# Nanobody mutations against sporulation protein YqfC

The target is sporulation protein YqfC, from the Terrabacteria group.

Target sequence: MKMIDKIKNYIYDPKMSVHIYKNKVNIVNYVEIEHFDSNKVIVSTDDGNITVEGKNLVVSKLLGNEILISGDIKQIELR

Starting nanobody, numbered sequentially rather than by an antibody scheme: EVQLVESGGGLVQPGGSLRLSCAASGGTSTSNIMGWFRQAPGKEREFVAAINERDGSTAYADSVKGRFTISADNSKNTAYLQMNSLKPEDTAVYYCAKILKYGNYDWGQGTLVTVSS

In silico complex, binder last:
């Protein structure tokens, strides 16, 4: 049981990920929130910053290491 | 360790206003982001509003945008949530939190807001 749990944790130890849906962007395992307003949300990750640009952006969910941004999304940039 | 103390909760009628305060004391926090969350009985804790105390930028949940305003007074280490046009569905325990790195949060103890006639 302990070895099986180690294998599961290794397989499911995800790095930062970005999930894009119509009018929504979900960012998981980000490091820190750098900026947010109704036109721009910036988060840092171990692999650089993610910038979500658009109009009427809202933070639909924020808990744990997950942020869900909803609105009229125009551009997503990884720098 | 930083301690966060919410205040300003109470009973208010629908359409009324209430101002919550969140005072930070004790240790040193590296987070510039103070947020408000709420939890109604039997529901999950949900995001309400946040402010980046460094540059004043703000974010709001859709359900409160236009009715609630978050602000901060850095000279008092205090964040505020001005709640206008209150509705019964705003009834919840309101928590302030410092939003830290890697999904960590420093939570306050909460203050009860009841919106009822």
């Amino acid at each position: 049981m302990k070895m099986i749990d180690k294998i599961k944790n290794y397989i499911y130890d995800p790095k930062m990920s970005v999930h894009i849906y119509k009018n929504k962007v979900n960012i998981v395992n980000y490091v820190e929130i750098e900026h947010f307003d109704s036109n721009k949300v910036i988060v840092s990750t171990d692999d650089g910053n993610i910038t979500v640009e658009g109009k009427n952006l809202v933070v639909s969910k924020l808990l744990g290491n997950e942020i869900l941004i909803s609105g009229d999304i125009k551009q997503i940039e990884l720098r | 360790e930083v301690q966060l103390v919410e205040s300003g909760g109470g009973l208010v009628q629908p359409g009324g206003s209430l101002r919550l305060s969140c005072a930070a004391s004790g240790g040193t926090s590296t987070s510039n982001i103070m947020g408000w969350f709420r939890q109604a009985p039997g529901k999950e804790r949900e995001f309400v509003a946040a402010i980046n105390e460094r540059d004043g930028s703000t974010a709001y949940a859709d359900s409160v945008k236009g009715r609630f305003t978050i602000s901060a007074d850095n000279s008092k280490n205090t964040a505020y949530l001005q709640m206008n046009s209150l509705k019964p569905e705003d009834t919840a325990v309101y928590y302030c939190a410092k939003i830290l790195k890697y999904g960590n949060y420093d939570w306050g103890q909460g203050t009860l807001v009841t919106v009822s006639s």

All structures and binding outcomes here are computed by a model, and none is measured.

## Trial 1: Ile99 to Ser

The binder's Ile99, in CDR3, grazes target Ile33 and Leu62. With serine there, the nanobody is predicted to bind far more weakly than the starting design. The model cannot place it reliably, perhaps because a small polar side chain leaves a gap beside these hydrophobic target residues.

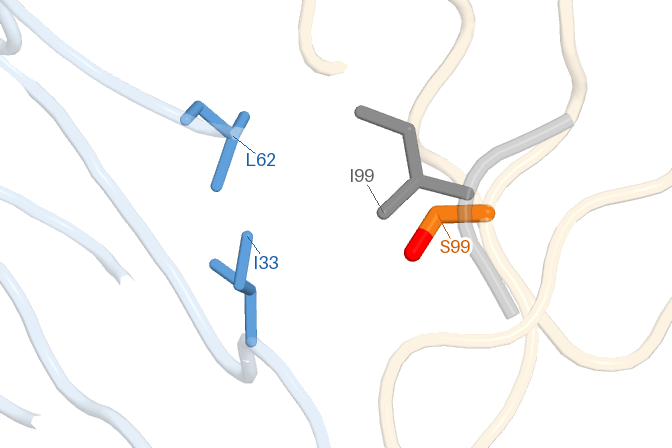
Ile99 to Ser, with the old side chain gray, the new one orange, and target Ile33 and Leu62 blue. Dashes in these pictures mark polar contacts in a single prediction; the description keeps to bonds found in a majority of the models.

## Trial 2: Asn52 to Lys, Tyr102 to His

The binder's Asn52 (CDR2) hydrogen-bonds to the backbone of target Glu34, while its Tyr102 (CDR3) rests against target Val31 and pairs with it backbone to backbone. Substituting lysine and histidine makes binding much less likely, by the model. No dependable pose emerges, and either mutation could be responsible.

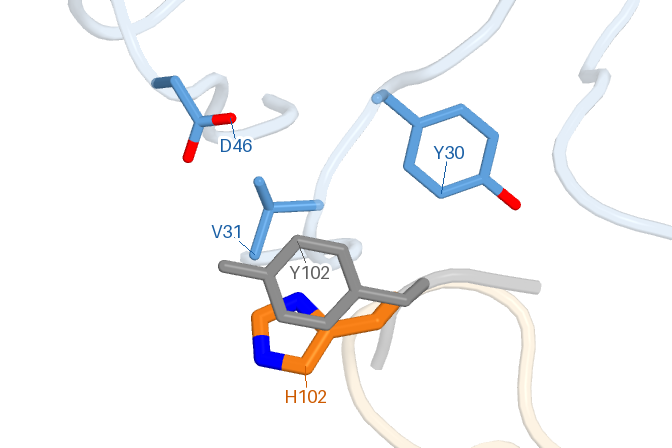
Tyr102 to His, overlaid on the earlier pose, with target Tyr30, Val31 and Asp46.

## Trial 3: Arg54 to Leu

Leucine replaces binder Arg54, a CDR2 residue that only brushes target Glu34. Predicted binding is far weaker, and the pose is uncertain. Losing a positive charge near an acidic stretch of the target may matter more than the light contact suggests.

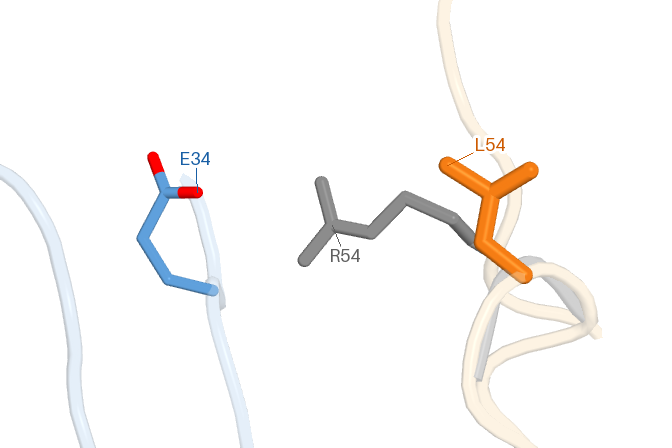
Arg54 to Leu, overlaid on the earlier pose, with target Glu34.

## Trial 4: Arg54 to His, Tyr105 to His

Histidines replace binder Arg54, near target Glu34, and binder Tyr105 (CDR3), which lies against target Leu63 and Gly64 and hydrogen-bonds to the latter's backbone. The model rates this variant much less likely to bind and finds no settled pose. Histidine may lack both arginine's charge and tyrosine's reach.

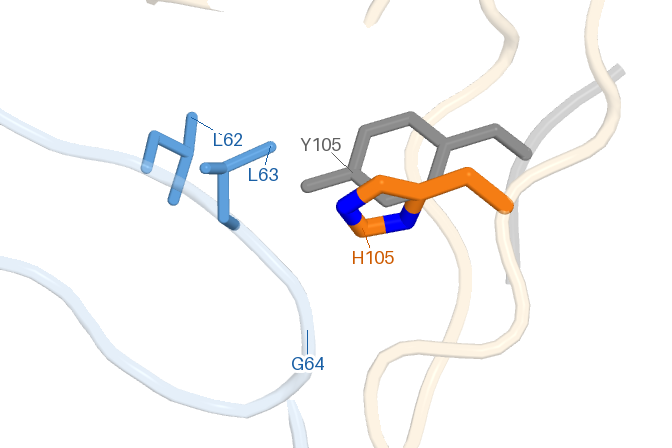
Tyr105 to His beside target Leu62, Leu63 and Gly64.

## Trial 5: Lys101 to Ile, Tyr105 to Phe

Binder Lys101 (CDR3), which touches target Val31 and forms a salt bridge with target Glu32, becomes isoleucine. Binder Tyr105, bonded to target Gly64, becomes phenylalanine. The pair is predicted to bind far more weakly. With no trustworthy pose, the missing charge and hydroxyl are only candidate causes.

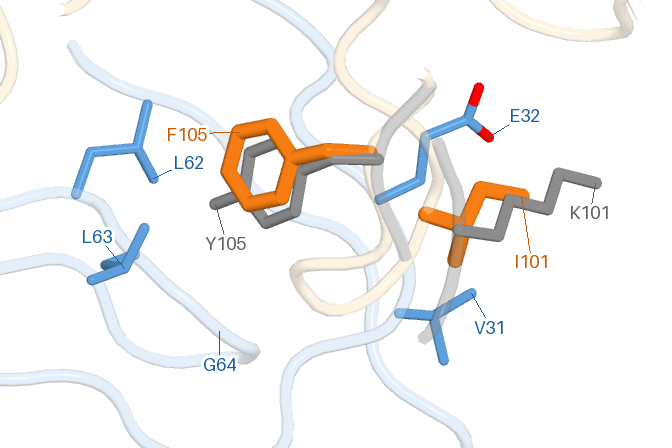
Lys101 to Ile and Tyr105 to Phe, overlaid on the earlier pose, with target Val31, Glu32 and Leu62 through Gly64.

## Trial 6: Tyr102 to Phe, Tyr105 to Ile

Binder Tyr102, against target Val31, becomes phenylalanine, and binder Tyr105, against target Leu63 and Gly64, becomes isoleucine. By the model, binding is much less likely. The pose is unresolved, though isoleucine's inability to make a side-chain hydrogen bond may contribute.

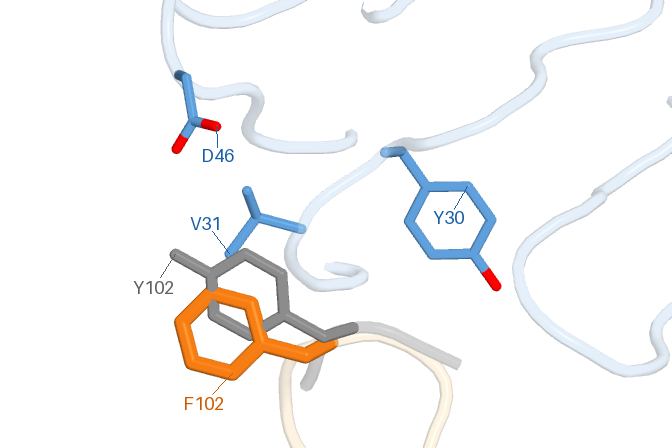
Tyr102 to Phe, overlaid on the earlier pose, with target Tyr30, Val31 and Asp46.

## Trial 7: Thr30 to Asp, Ile33 to Val

In the binder's CDR1, Thr30 has no lasting target contact, whereas Ile33 sits against target Ile33 and Phe36. With aspartate and valine, predicted binding is far weaker. No reliable pose shows whether the added charge or the shorter hydrophobic side chain is responsible.

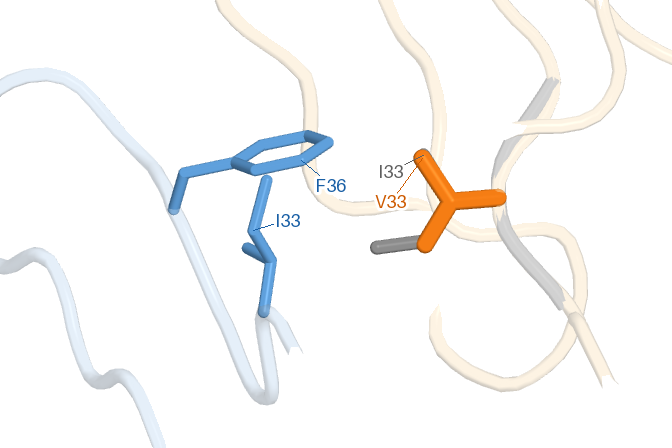
Binder Ile33 to Val, overlaid on the earlier pose, with target Ile33 and Phe36.

## Trial 8: Leu100 to Tyr, Tyr105 to Phe

Binder Leu100 (CDR3), which skims target Val31, becomes tyrosine, and binder Tyr105, bonded to target Gly64, becomes phenylalanine. The variant is much less likely to bind, by the model, and its placement is unclear. Extra bulk or the lost hydroxyl could unsettle the loop.

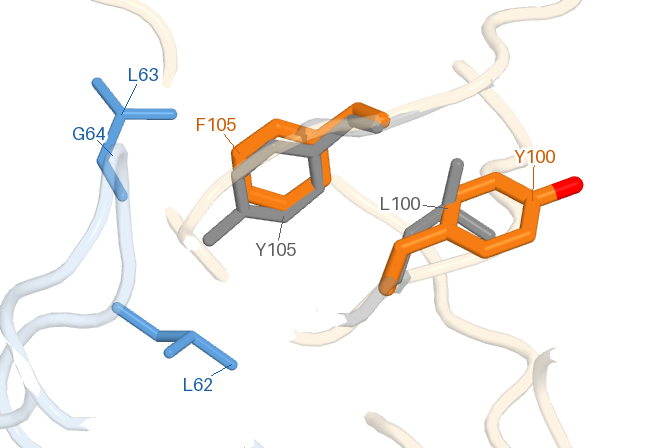
Leu100 to Tyr and Tyr105 to Phe, overlaid on the earlier pose, with target Leu62 through Gly64.

## Trial 9: Ile33 to Phe, Ala59 to Glu

Binder Ile33 meets target Ile33 and Phe36, and binder Ala59 (CDR2) meets target Phe36 and Val59. Phenylalanine and glutamate at these positions give far weaker predicted binding, without a convincing pose. This hydrophobic patch may tolerate the bulk or the charge poorly. The starting design remains the running best.

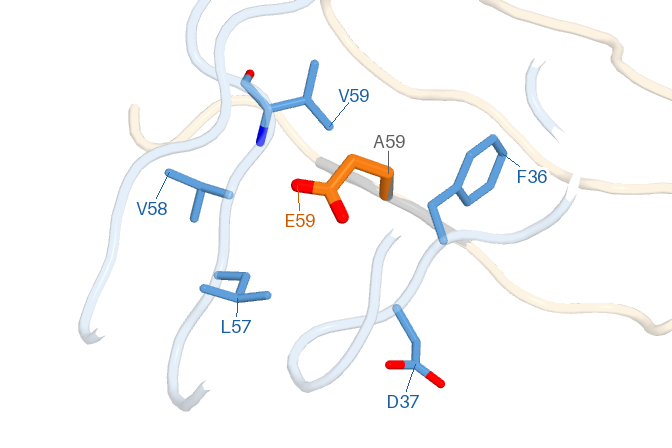
Ala59 to Glu, overlaid on the earlier pose, with target Phe36, Asp37 and Leu57 through Val59.

## Trial 10: Ser57 to Gly, Thr58 to Ala

In the binder's CDR2, Ser57 hydrogen-bonds to the backbone of target Phe36, and Thr58 lightly contacts target Phe36 and Asp37. With glycine and alanine, the design is predicted to bind more tightly, and both mutations enter the running best.

Binder Gly57 only grazes target His35 and Phe36, but binder Ala58 forms a backbone-to-backbone hydrogen bond with that phenylalanine. Smaller side chains may let the backbones approach, though neither mutation can be credited alone. The gain comes despite binder Lys101 losing its salt bridge to target Glu32.

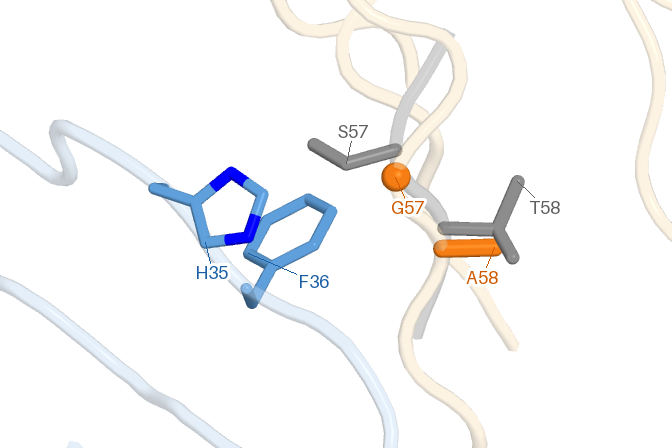
Ser57 to Gly and Thr58 to Ala beside target His35 and Phe36.

## Trial 11: Ile33 to Phe, Ala50 to Val

Binder Ile33, against target Ile33 and Phe36, becomes phenylalanine, and binder Ala50 (CDR2), against target Phe36, becomes valine. Predicted binding is far weaker than for the new running best.

Binder Phe33 trades target Phe36 for Glu34, while binder Val50 keeps the alanine's contact. Binder Phe37 gains contact with target Leu63, and binder Tyr102 hydrogen-bonds to target Asp46. However, binder Asn52, Asp55 and Ala58 lose their hydrogen bonds, suggesting that the larger pair shifts CDR2.

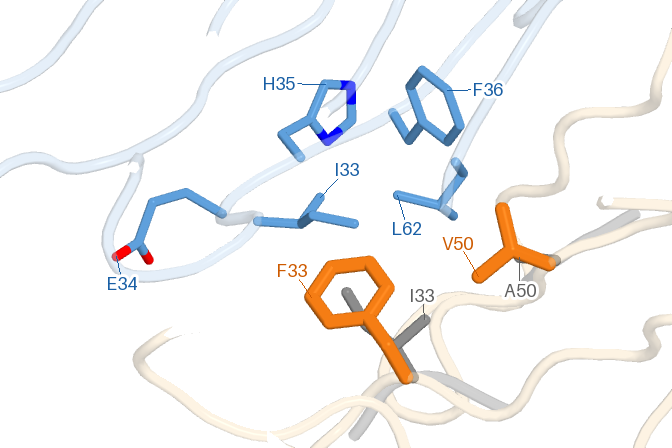
Binder Ile33 to Phe and Ala50 to Val, with target Ile33 through Phe36 and Leu62.

## Trial 12: Ala58 to Val, Ala59 to Arg

Valine replaces binder Ala58, backbone-bonded to target Phe36, and arginine replaces binder Ala59, against target Phe36 and Val59. The model finds binding much less likely.

The arginine keeps those contacts, reaches target Asp37 and Ser38, and hydrogen-bonds to the aspartate's backbone. Yet the valine lacks the backbone bond, and binder Asn52 loses its bond to target Glu34. Added bulk may pry the backbones apart.

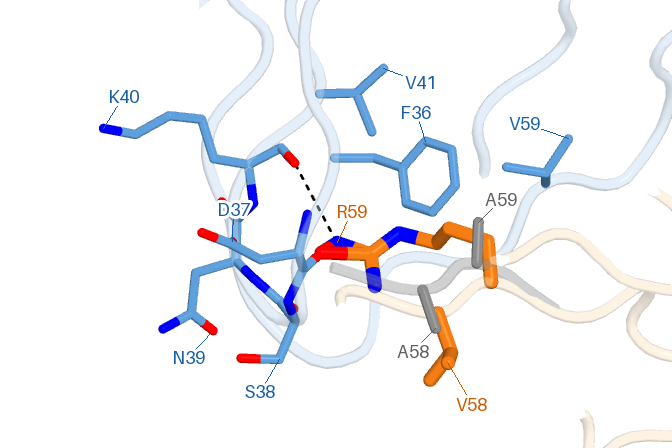
Ala58 to Val and Ala59 to Arg, with target Phe36 through Val41 and Val59.

## Trial 13: Leu100 to Ile

Binder Leu100, in faint contact with target Val31, becomes isoleucine. This variant is predicted to bind more weakly. The isoleucine skims target Val31 and Glu32, while binder Phe37 loses target Leu62 and binder Lys101 loses target Val31. Branching nearer the backbone may reshape CDR3.

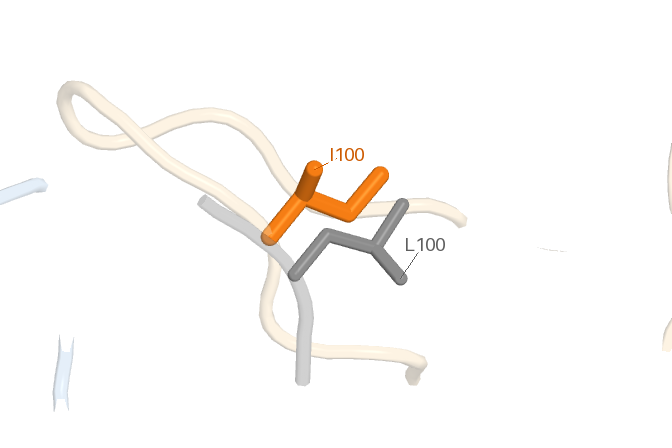
Leu100 to Ile, with no target residue close enough to draw.

## Trial 14: Ala50 to Met

Methionine replaces binder Ala50, whose methyl group touches target Phe36. Predicted binding is tighter, and Met50 joins Gly57 and Ala58 in the running best.

The methionine spans target Ile33, Phe36 and Leu62, and binder Asn52 now leans on target Phe36. Binder Asn52, Asp55 and Ala58 lose their hydrogen bonds, as in trial 11, so those losses alone probably do not explain that result. Filling this hydrophobic patch with a long, flexible side chain seems to outweigh them.

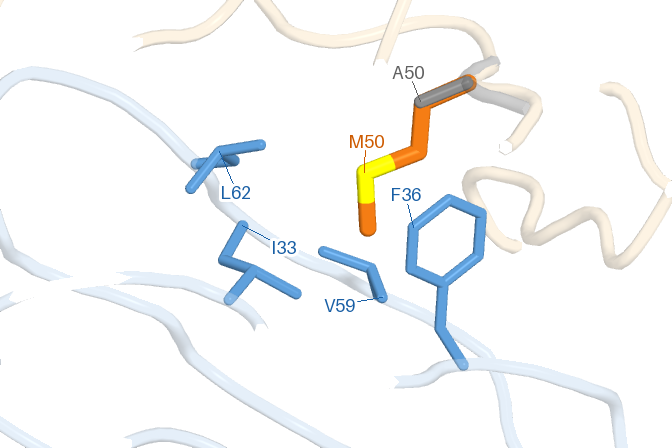
Ala50 to Met among target Ile33, Phe36, Val59 and Leu62.

## Trial 15: Ile33 to Phe, Ala58 to Lys

Binder Ile33, against target Ile33 and Phe36, becomes phenylalanine. Binder Ala58, now just brushing target Phe36 through Ser38, becomes lysine. By the model, the variant is far less likely to bind than the running best.

The ring adds contact with target Glu34 and the lysine keeps the same light contacts, which does not explain the drop. Every variant with binder Phe33 fares badly, hinting at crowding, but each carries another mutation.

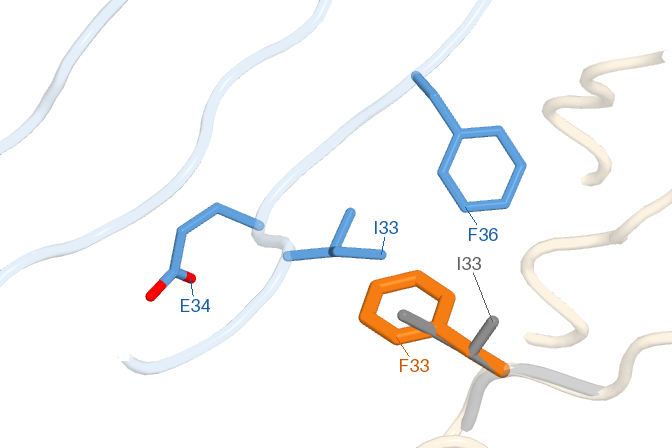
Binder Ile33 to Phe beside target Ile33, Glu34 and Phe36.

## Trial 16: Tyr102 to Phe

Binder Tyr102, resting on and backbone-bonded to target Val31, becomes phenylalanine. Predicted binding is essentially unchanged, and the running best keeps tyrosine. Both interactions persist, so the hydroxyl appears dispensable. This casts suspicion on Tyr105 to Ile in trial 6, although the parent design differs.

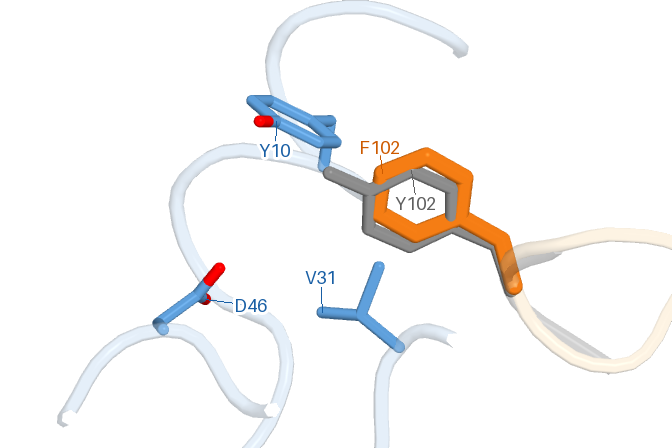
Tyr102 to Phe, with target Tyr10, Val31 and Asp46.

## Trial 17: Asn52 to Val

Valine replaces binder Asn52, which leans on target Phe36. The result is predicted to bind far more weakly. Valine touches the same ring, so the contacts offer no explanation; its branching or lack of polarity may be unsuitable.

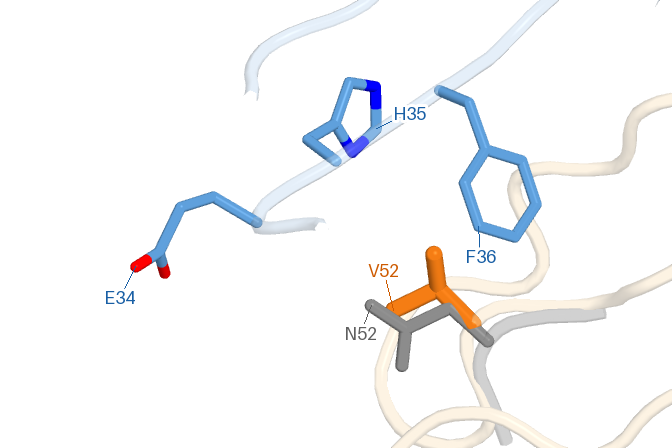
Asn52 to Val beside target Glu34, His35 and Phe36.

## Trial 18: Asn52 to Lys, Tyr105 to His

Binder Asn52, against target Phe36, becomes lysine, and binder Tyr105, against target Leu63 and Gly64, becomes histidine. Binding is less likely, by the model.

The lysine keeps target Phe36 and hydrogen-bonds to the backbone of target Glu34, but the histidine holds no stable contact. Losing the tyrosine's packing and hydrogen bond is a plausible cause, though the mutations are not separated.

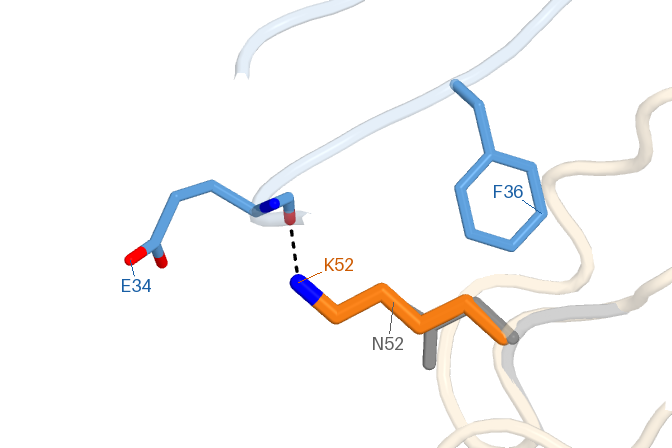
Asn52 to Lys beside target Glu34 and Phe36.

## Trial 19: Arg54 to Tyr, Tyr105 to Asn

Tyrosine replaces binder Arg54, now without a consistent target contact, and asparagine replaces binder Tyr105 at target Leu63 and Gly64. The model predicts weaker binding. Neither new residue steadily engages the target, again suggesting that the contacts of Tyr105 matter.

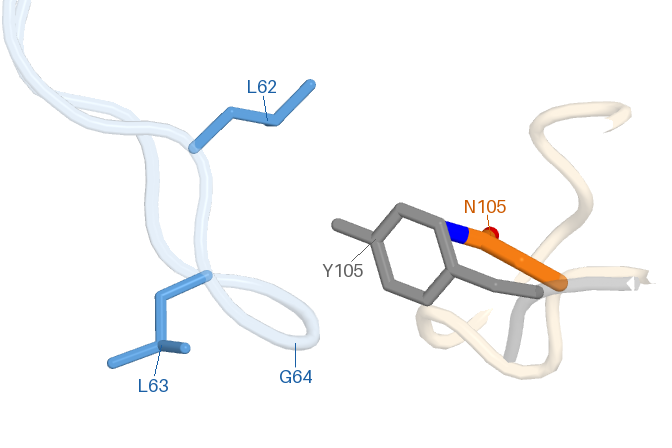
Tyr105 to Asn, with target Leu62, Leu63 and Gly64.

## The final design and what YqfC wants

The overall best comes from trial 14 and carries Ala50 to Met, Ser57 to Gly and Thr58 to Ala. It is predicted to bind far more tightly than the start, with a confidently modelled interface.

Final sequence: EVQLVESGGGLVQPGGSLRLSCAASGGTSTSNIMGWFRQAPGKEREFVAMINERDGGAAYADSVKGRFTISADNSKNTAYLQMNSLKPEDTAVYYCAKILKYGNYDWGQGTLVTVSS

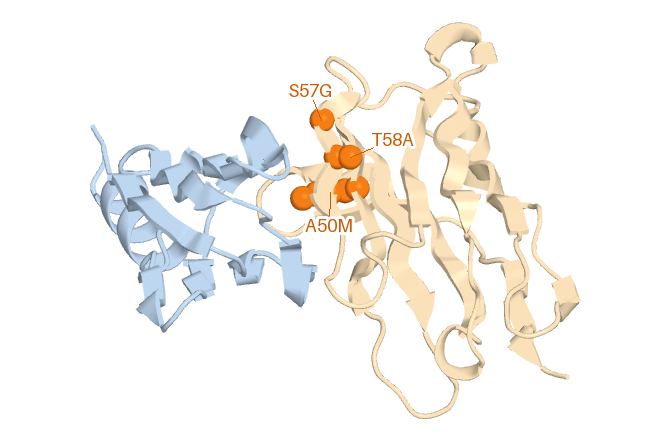
The final complex, with the target pale blue, the binder pale orange and the mutated side chains as orange spheres.

The predictions favor close hydrophobic coverage of target Ile33, Phe36, Val59 and Leu62. On the binder, that means a long, flexible Met50 alongside aliphatic Ile33, small Ala59, and framework Phe37 and Phe47. Small residues are favored together at binder positions 57 and 58, and asparagine over valine at 52. Nearby, binder Tyr60 pairs with the backbone of target Val59, and binder Asp62 and Lys65 touch target Val58, though these framework positions are untested.

In the binder's CDR3, the predictions favor keeping Ile99 and Leu100, tyrosine or phenylalanine at 102 against target Val31, and probably tyrosine at 105 to cover target Leu63 and hydrogen-bond to target Gly64.

They disfavor binder Ser99, Ile100, Val52 and Leu54, so even lightly contacting positions can be sensitive. Resizing binder Ile33, enlarging positions 58 and 59, or replacing Tyr105 also looks unfavorable, although that evidence comes only from paired mutations.